User: How does a small protein get a grip on a surface that mixes oily side chains with charged ones? The target is a bacterial response regulatory domain-containing protein, and the binder is an 87-residue minibinder.

Target: MLFEDVCPGCGTPLTGRRGEGKMEPPVRPTVLCIDDDPLVLHFYRAFLESRGYRVVTAAEGLFGLATATRDRPDVILLDVMLRGLSGFDICRKLRAEPTLQTTPIILLTVWDQPSLQNTGRAAGATVTLRKPADPDTILSAIEQVLRDRSDEPRE

Starting binder: PSMSEEELKKIGEKMYDAMKAYTENKYRKDYKEKNPDASEEELEKVVEELMKINKDEIYDYVDSKMAELLPEEEYKIYMKEYYKNMQ

Here is the predicted structure of the unmutated complex.
């Protein structure tokens, strides 16, 4: 049975947890990448998939918002410099969605200002990273926000 | 985490394949816009020729993007051993 000591197919503890993601078979965490540069999207897909993530991409901010609402990704990697609405505007719209209020959002921006983290948090971001951010930094941020989210209390 | 030499090679190949597909679609779209009566066969032949003509430009664009995305040490590995020899 899937609820013995550890599920052999997933490694999730079989301690009788019900509700939130612990009841489901382990699925690779899904990262939604929103960036209007298709090569950037392909780079992150190739890199993050090699690290065990499922990756979904969106080349436009509003399409990314629709995709996030539909697919409910585990973390959103969002570029600030988008055509049309900025990534800050998209971040605010993501937070306005009831199902995405706690979804980790990592903003990527070229802005180099002392208030960068405050600006990102005001838009609803979990973490804001300054570009260029090397792949290890991005991966570490993804791992951290997912680790923080997966520490759900068990009563 | 640092990407290995093999990972950089695989990522570079995927980036090139993506840029190739993107460029093919762009050439097809641009040509059909100017030639709305073009057959699918004509479109494919024109796109194939344009891709041959612009092969080096596609590699250069991918390499430029990799320079933006990779730390300098990994970019040097990417450029020196594996992607530069793809002709």

Expert: It has to cover the oily groups closely while leaving polar groups either a partner or access to water. Every structure and binding outcome here comes from a model's prediction, with no experimental measurement behind it. The starting binder has no reliably predicted position on the target. Each mutant is compared with the parent sequence, meaning the best design so far.

User: What happens with P1->G at the binder's N-terminus, plus I11->A, K14->Y and A18->G in helix 1?

Expert: This mutant is predicted to bind more weakly. Neither it nor the parent sequence settles on the target, so there are no contacts to compare. Alanine at 11 offers less oily surface, and glycine tends to loosen a helix, but no single substitution can be blamed.

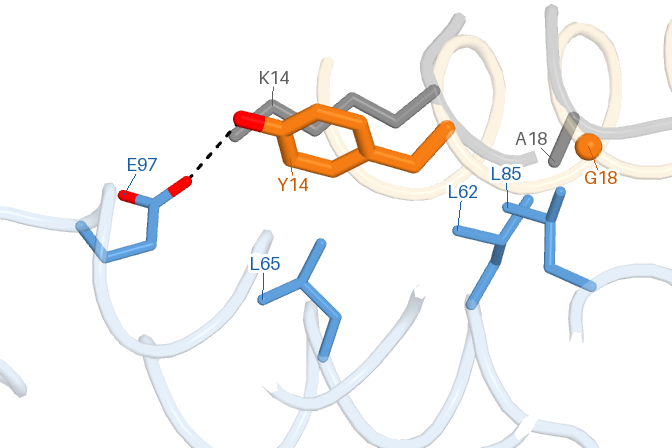
K14->Y and A18->G near target L62, L65, L85 and E97, with the old binder laid onto the new pose; old side chains are gray, new ones orange and target residues blue. Each close-up shows one of several predicted models, with close polar atoms joined by dashes; the description keeps to bonds found in a majority of the models.

User: And P1->F, with E7->A and M15->Q in helix 1 and Y61->F in helix 2?

Expert: Computed binding goes down. The set adds an aromatic ring, removes a charge, makes position 15 polar and strips a hydroxyl from 61. The placement stays uncertain, so contacts cannot explain the drop.

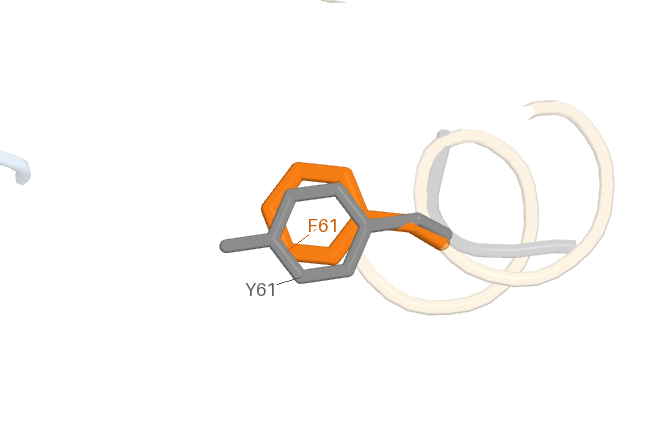
Y61->F, with the old binder laid onto the new pose and no target residue close enough to draw.

User: What about T23->D and K32->L in helix 1, with K52->E and I53->E in helix 2?

Expert: The mutant is predicted to bind worse. It is considerably more negative, but with no dependable interface before or after, the cause is unclear.

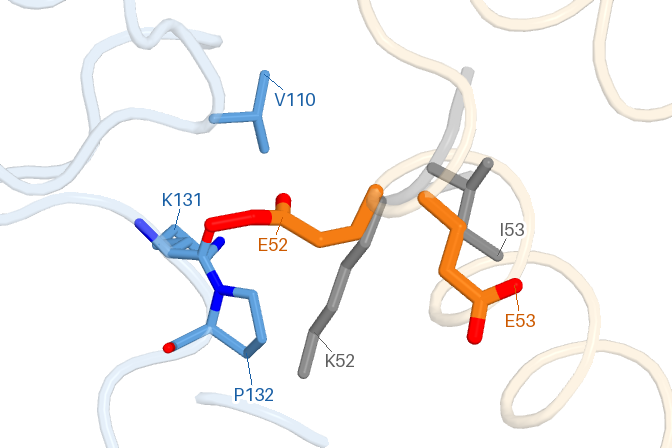
K52->E and I53->E near target V110, K131 and P132, with the old binder laid onto the new pose.

User: How does M66->Y, in helix 2, fare alone?

Expert: It is predicted to diminish binding. A flexible side chain gives way to a rigid ring that may be harder to accommodate, though neither version is placed well enough to tell.

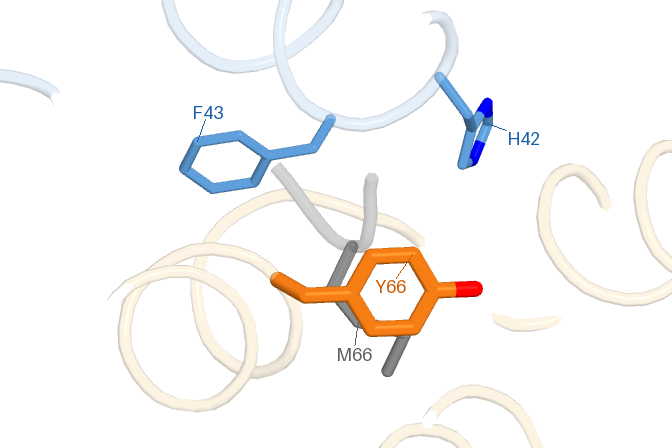
M66->Y near target H42 and F43, with the old binder laid onto the new pose.

User: What does Y22->D do in helix 1?

Expert: Computed binding goes up, and this mutant becomes the parent sequence. Where the tyrosine version had no clear placement, a defined interface appears, with binder D22 hydrogen bonding to target H42. A short carboxylate is a natural partner for a histidine NH, and it may help fix the helix in position.

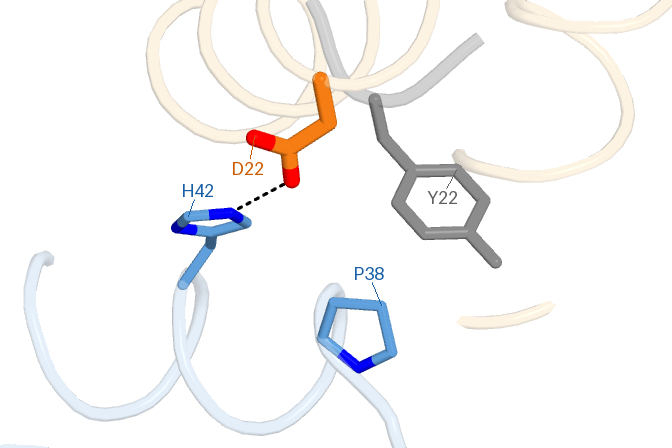
Y22->D with target P38 and H42.

User: And M3->F, in the N-terminal loop?

Expert: That mutant is predicted to bind more weakly. Binder M3 rests against target F47 and P135, whereas with phenylalanine the binder's position becomes uncertain. In this parent sequence, the stiffer ring may not adapt as methionine does.

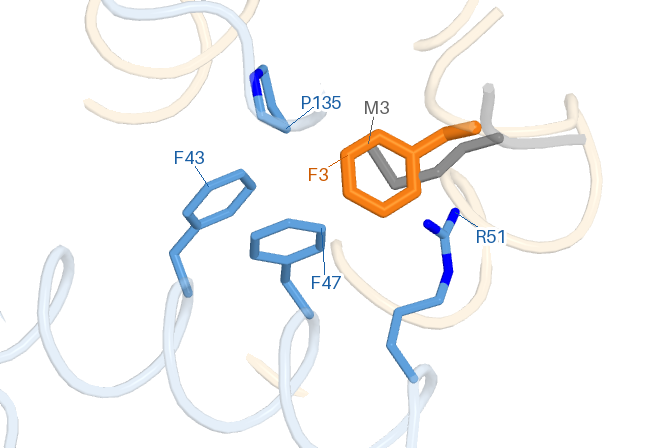
M3->F with target F43, F47, R51 and P135.

User: Take E7->Y and D22->E in helix 1, with M66->I and L69->I in helix 2.

Expert: Computed binding falls sharply. In the parent sequence, E7 forms a salt bridge with target R51 and a hydrogen bond with S50, D22 bonds to H42, and M66 and L69 lie against F43. The mutant has no clear interface. It removes the charge at 7, lengthens the acid at 22 and adds branching close to the backbone beside F43, any of which could be responsible.

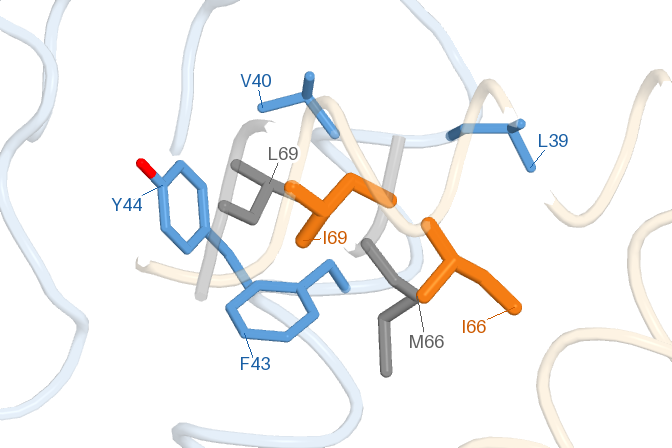
L69->I and M66->I near target L39, V40, F43 and Y44, with the mutant laid onto the parent sequence's pose.

User: What about E68->V, in helix 2?

Expert: Predicted binding is essentially unchanged, so the parent sequence stays. Binder E68 only grazes target P132, and valine makes no lasting contact. The position seems to contribute little.

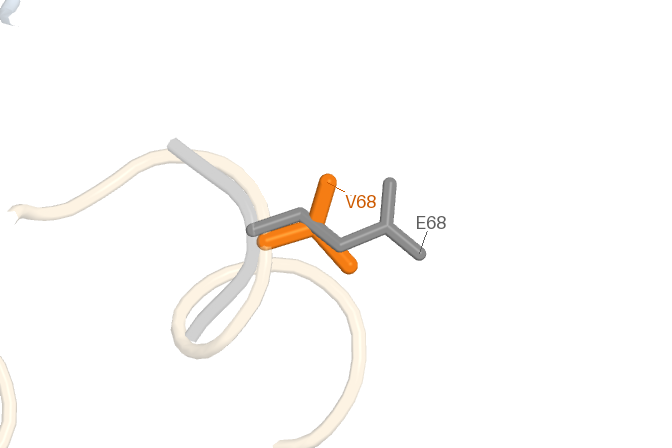
E68->V, with no target residue close enough to draw.

User: And L70->I with P71->R, in the loop after helix 2?

Expert: The pair is predicted to bind much worse. Binder L70 sits against target F43 and P71 against D134, and the mutant loses that defined arrangement. Arginine might seem a good match for an aspartate, but replacing proline also frees the backbone, while isoleucine reshapes the contact with F43. These effects cannot be separated.

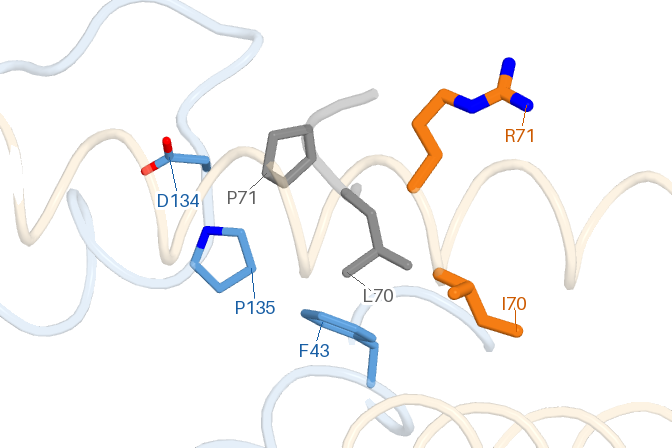
L70->I and P71->R near target F43, D134 and P135, with the mutant laid onto the parent sequence's pose.

User: What follows from M19->H in helix 1 together with L70->Y?

Expert: There is a large drop in computed binding. Binder M19 leans on target L39, and L70 on F43. Both oily side chains become more polar rings, and the binder no longer has a trustworthy placement.

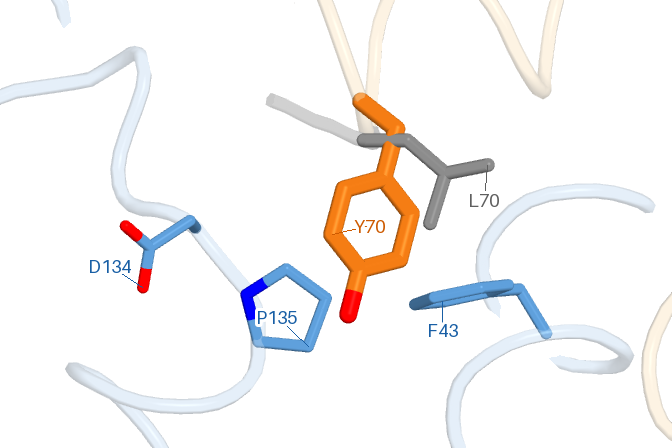
L70->Y with target F43, D134 and P135.

User: And L70->Y by itself?

Expert: It is predicted to bind far more weakly too. The leucine's contact with target F43 again gives way to an uncertain placement, perhaps because tyrosine is too long or too polar here. This substitution is enough to account for the previous loss, which leaves the effect of M19->H unknown.

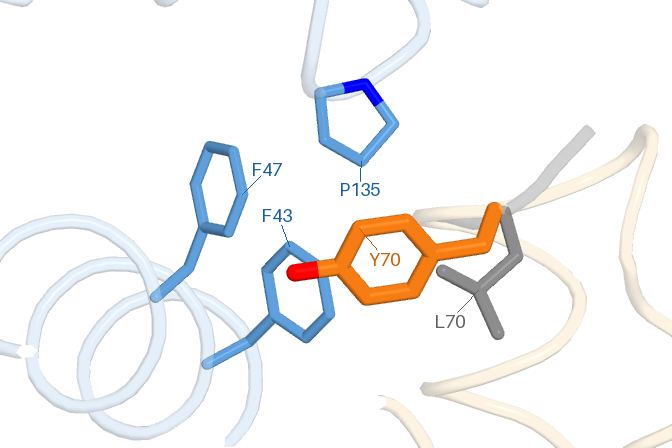
L70->Y near target F43, F47 and P135, with the mutant laid onto the parent sequence's pose.

User: How about A18->G in helix 1 with E74->V in helix 3?

Expert: This mutant is predicted to bind much more tightly, and both substitutions are carried forward. Binder A18 presses against target H42, whereas G18 hydrogen bonds to it through the backbone. Losing the methyl may let the histidine approach the helix more closely. Position 74 has no persistent target contact in either form, but an indirect effect is possible, so glycine cannot take sole credit. A18->G also appears in the first mutant, which loses ground, though that one lacks D22 and carries other substitutions.

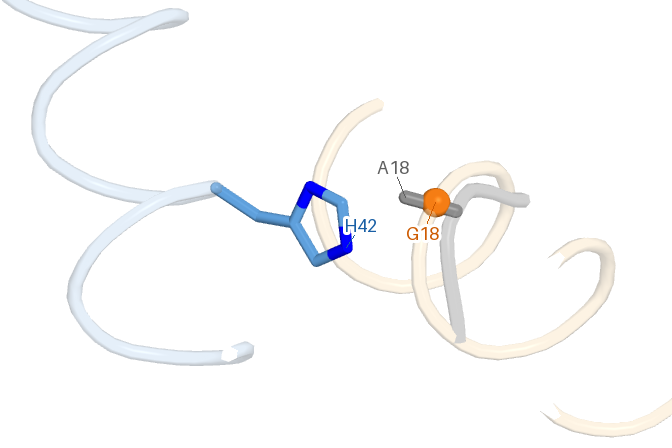
A18->G with target H42.

User: What does Y61->D do in helix 2?

Expert: It is predicted to boost binding and joins the parent sequence. Tyrosine and aspartate both just brush target L39, so the local contact explains little. Elsewhere, binder M19 gains contact with target P38 and H42, while M15 loses touch with L39. Removing the large ring may let helix 1 settle differently.

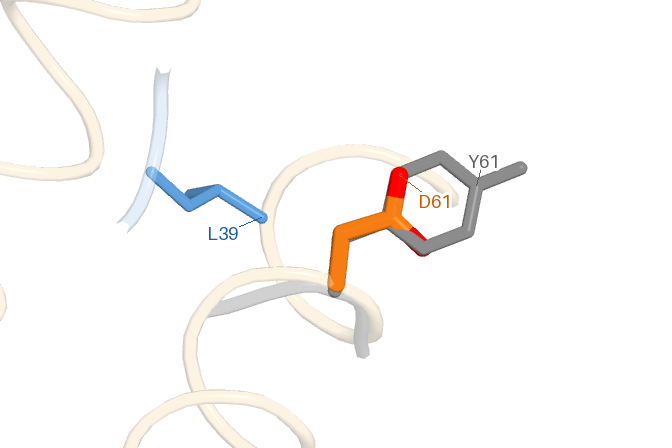
Y61->D with target L39.

User: Consider S2->K near the N-terminus, I11->L in helix 1, E68->D in helix 2 and L70->G in the following loop.

Expert: Computed binding goes down steeply. In the parent sequence, S2 hydrogen bonds to target D136, I11 nestles among F43, A46 and F47, and L70 covers F43, while E68 has no regular partner. The mutant cannot be placed with confidence. Deleting the side chain at 70 is a plausible cause, but losing the serine or reshaping position 11 could matter as well.

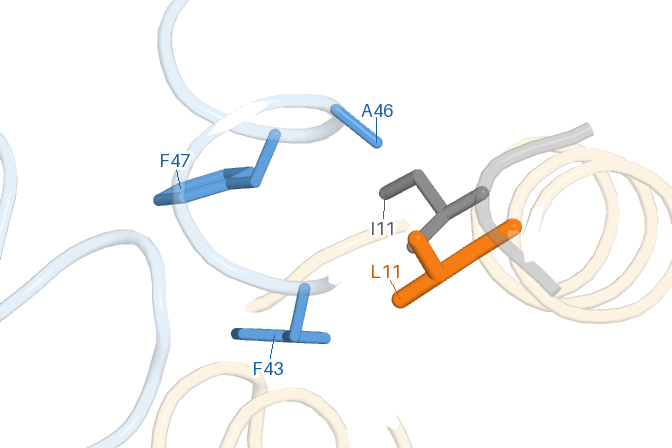
I11->L near target F43, A46 and F47, with the mutant laid onto the parent sequence's pose.

User: And P1->S and M3->F in the N-terminal loop, with T23->N in helix 1 and I53->E in helix 2?

Expert: The mutant is predicted to bind better and becomes the parent sequence. Binder P1 has no stable contact, but S1 hydrogen bonds to target D136, and S2 adds a backbone bond to the same aspartate. F3 keeps methionine's contacts with F47 and P135 and also reaches R51, D136 and L139. Binder M15 regains target L39, while positions 23 and 53 stay out of steady contact.

M3->F alone lowers computed binding in an earlier parent sequence, so its value appears to depend on context. A better anchored N-terminus, or the substitutions adopted since, may position the ring more favorably. None of the four can be credited individually.

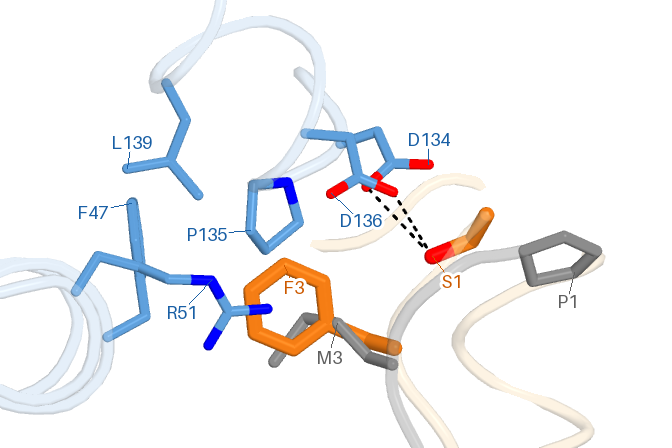
M3->F and P1->S with target F47, R51, D134, P135, D136 and L139.

User: What about K26->E, in helix 1?

Expert: Computed binding holds about level, and the parent sequence is kept. Neither side chain engages the target consistently, which probably explains why reversing the charge matters so little.

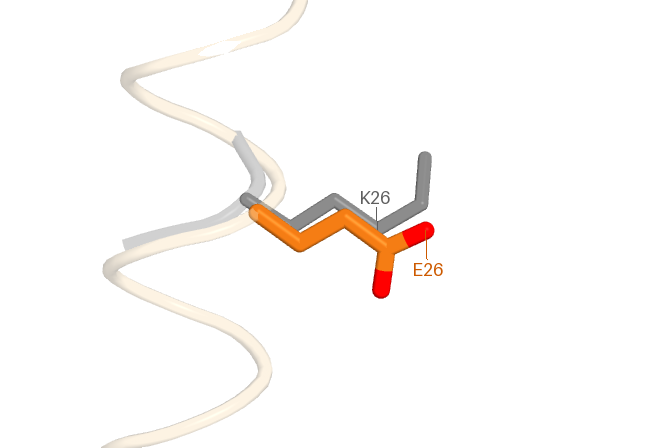
K26->E, with no target residue close enough to draw.

User: Which design comes out best overall?

Expert: The one carrying P1->S, M3->F, A18->G, Y22->D, T23->N, I53->E, Y61->D and E74->V. It is predicted to bind far more tightly than the start, with a confidently modelled interface.

Final binder: SSFSEEELKKIGEKMYDGMKADNENKYRKDYKEKNPDASEEELEKVVEELMKENKDEIYDDVDSKMAELLPEEVYKIYMKEYYKNMQ

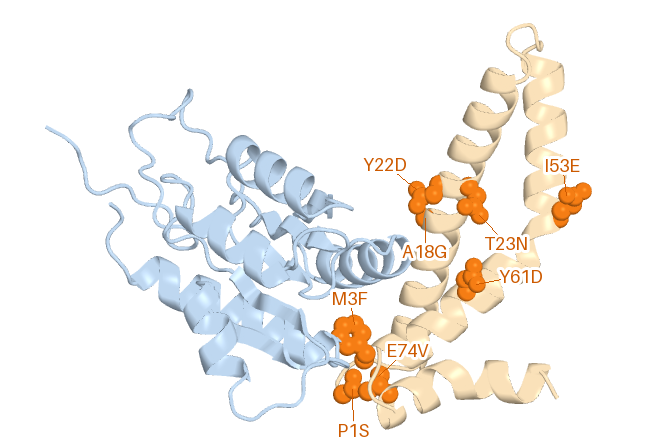
The final complex, with the target pale blue, the binder pale orange and side chains that differ from the start as orange spheres.

User: So what does this target want from a binder?

Expert: The predictions favor oily side chains gathered around target F43, supplied by binder I11, M15, M66, L69 and L70. Binder M19 extends that cover over target P38, L39 and H42, and P71 lies against A133 and D134. Position 3 offers a hydrophobic group to target F47 and P135, with phenylalanine working only in the later context.

Around that core, the predictions favor well-placed polar partners. Target H42 takes a short acid at binder 22, with glycine at 18 presenting its backbone. Binder serines at 1 and 2 meet target D136, while binder E7 and K65 form salt bridges with target R51 and D37. Aspartate is preferred to tyrosine at binder 61, and the substitutions tried alone at 26 and 68 make little difference.

The clearest thing to avoid is tyrosine at binder 70, and every mutant that replaces that leucine is predicted to bind much worse. Combinations that disturb several contacts around target F43 and its polar rim also fare poorly in the predictions, even when some of their swaps look conservative.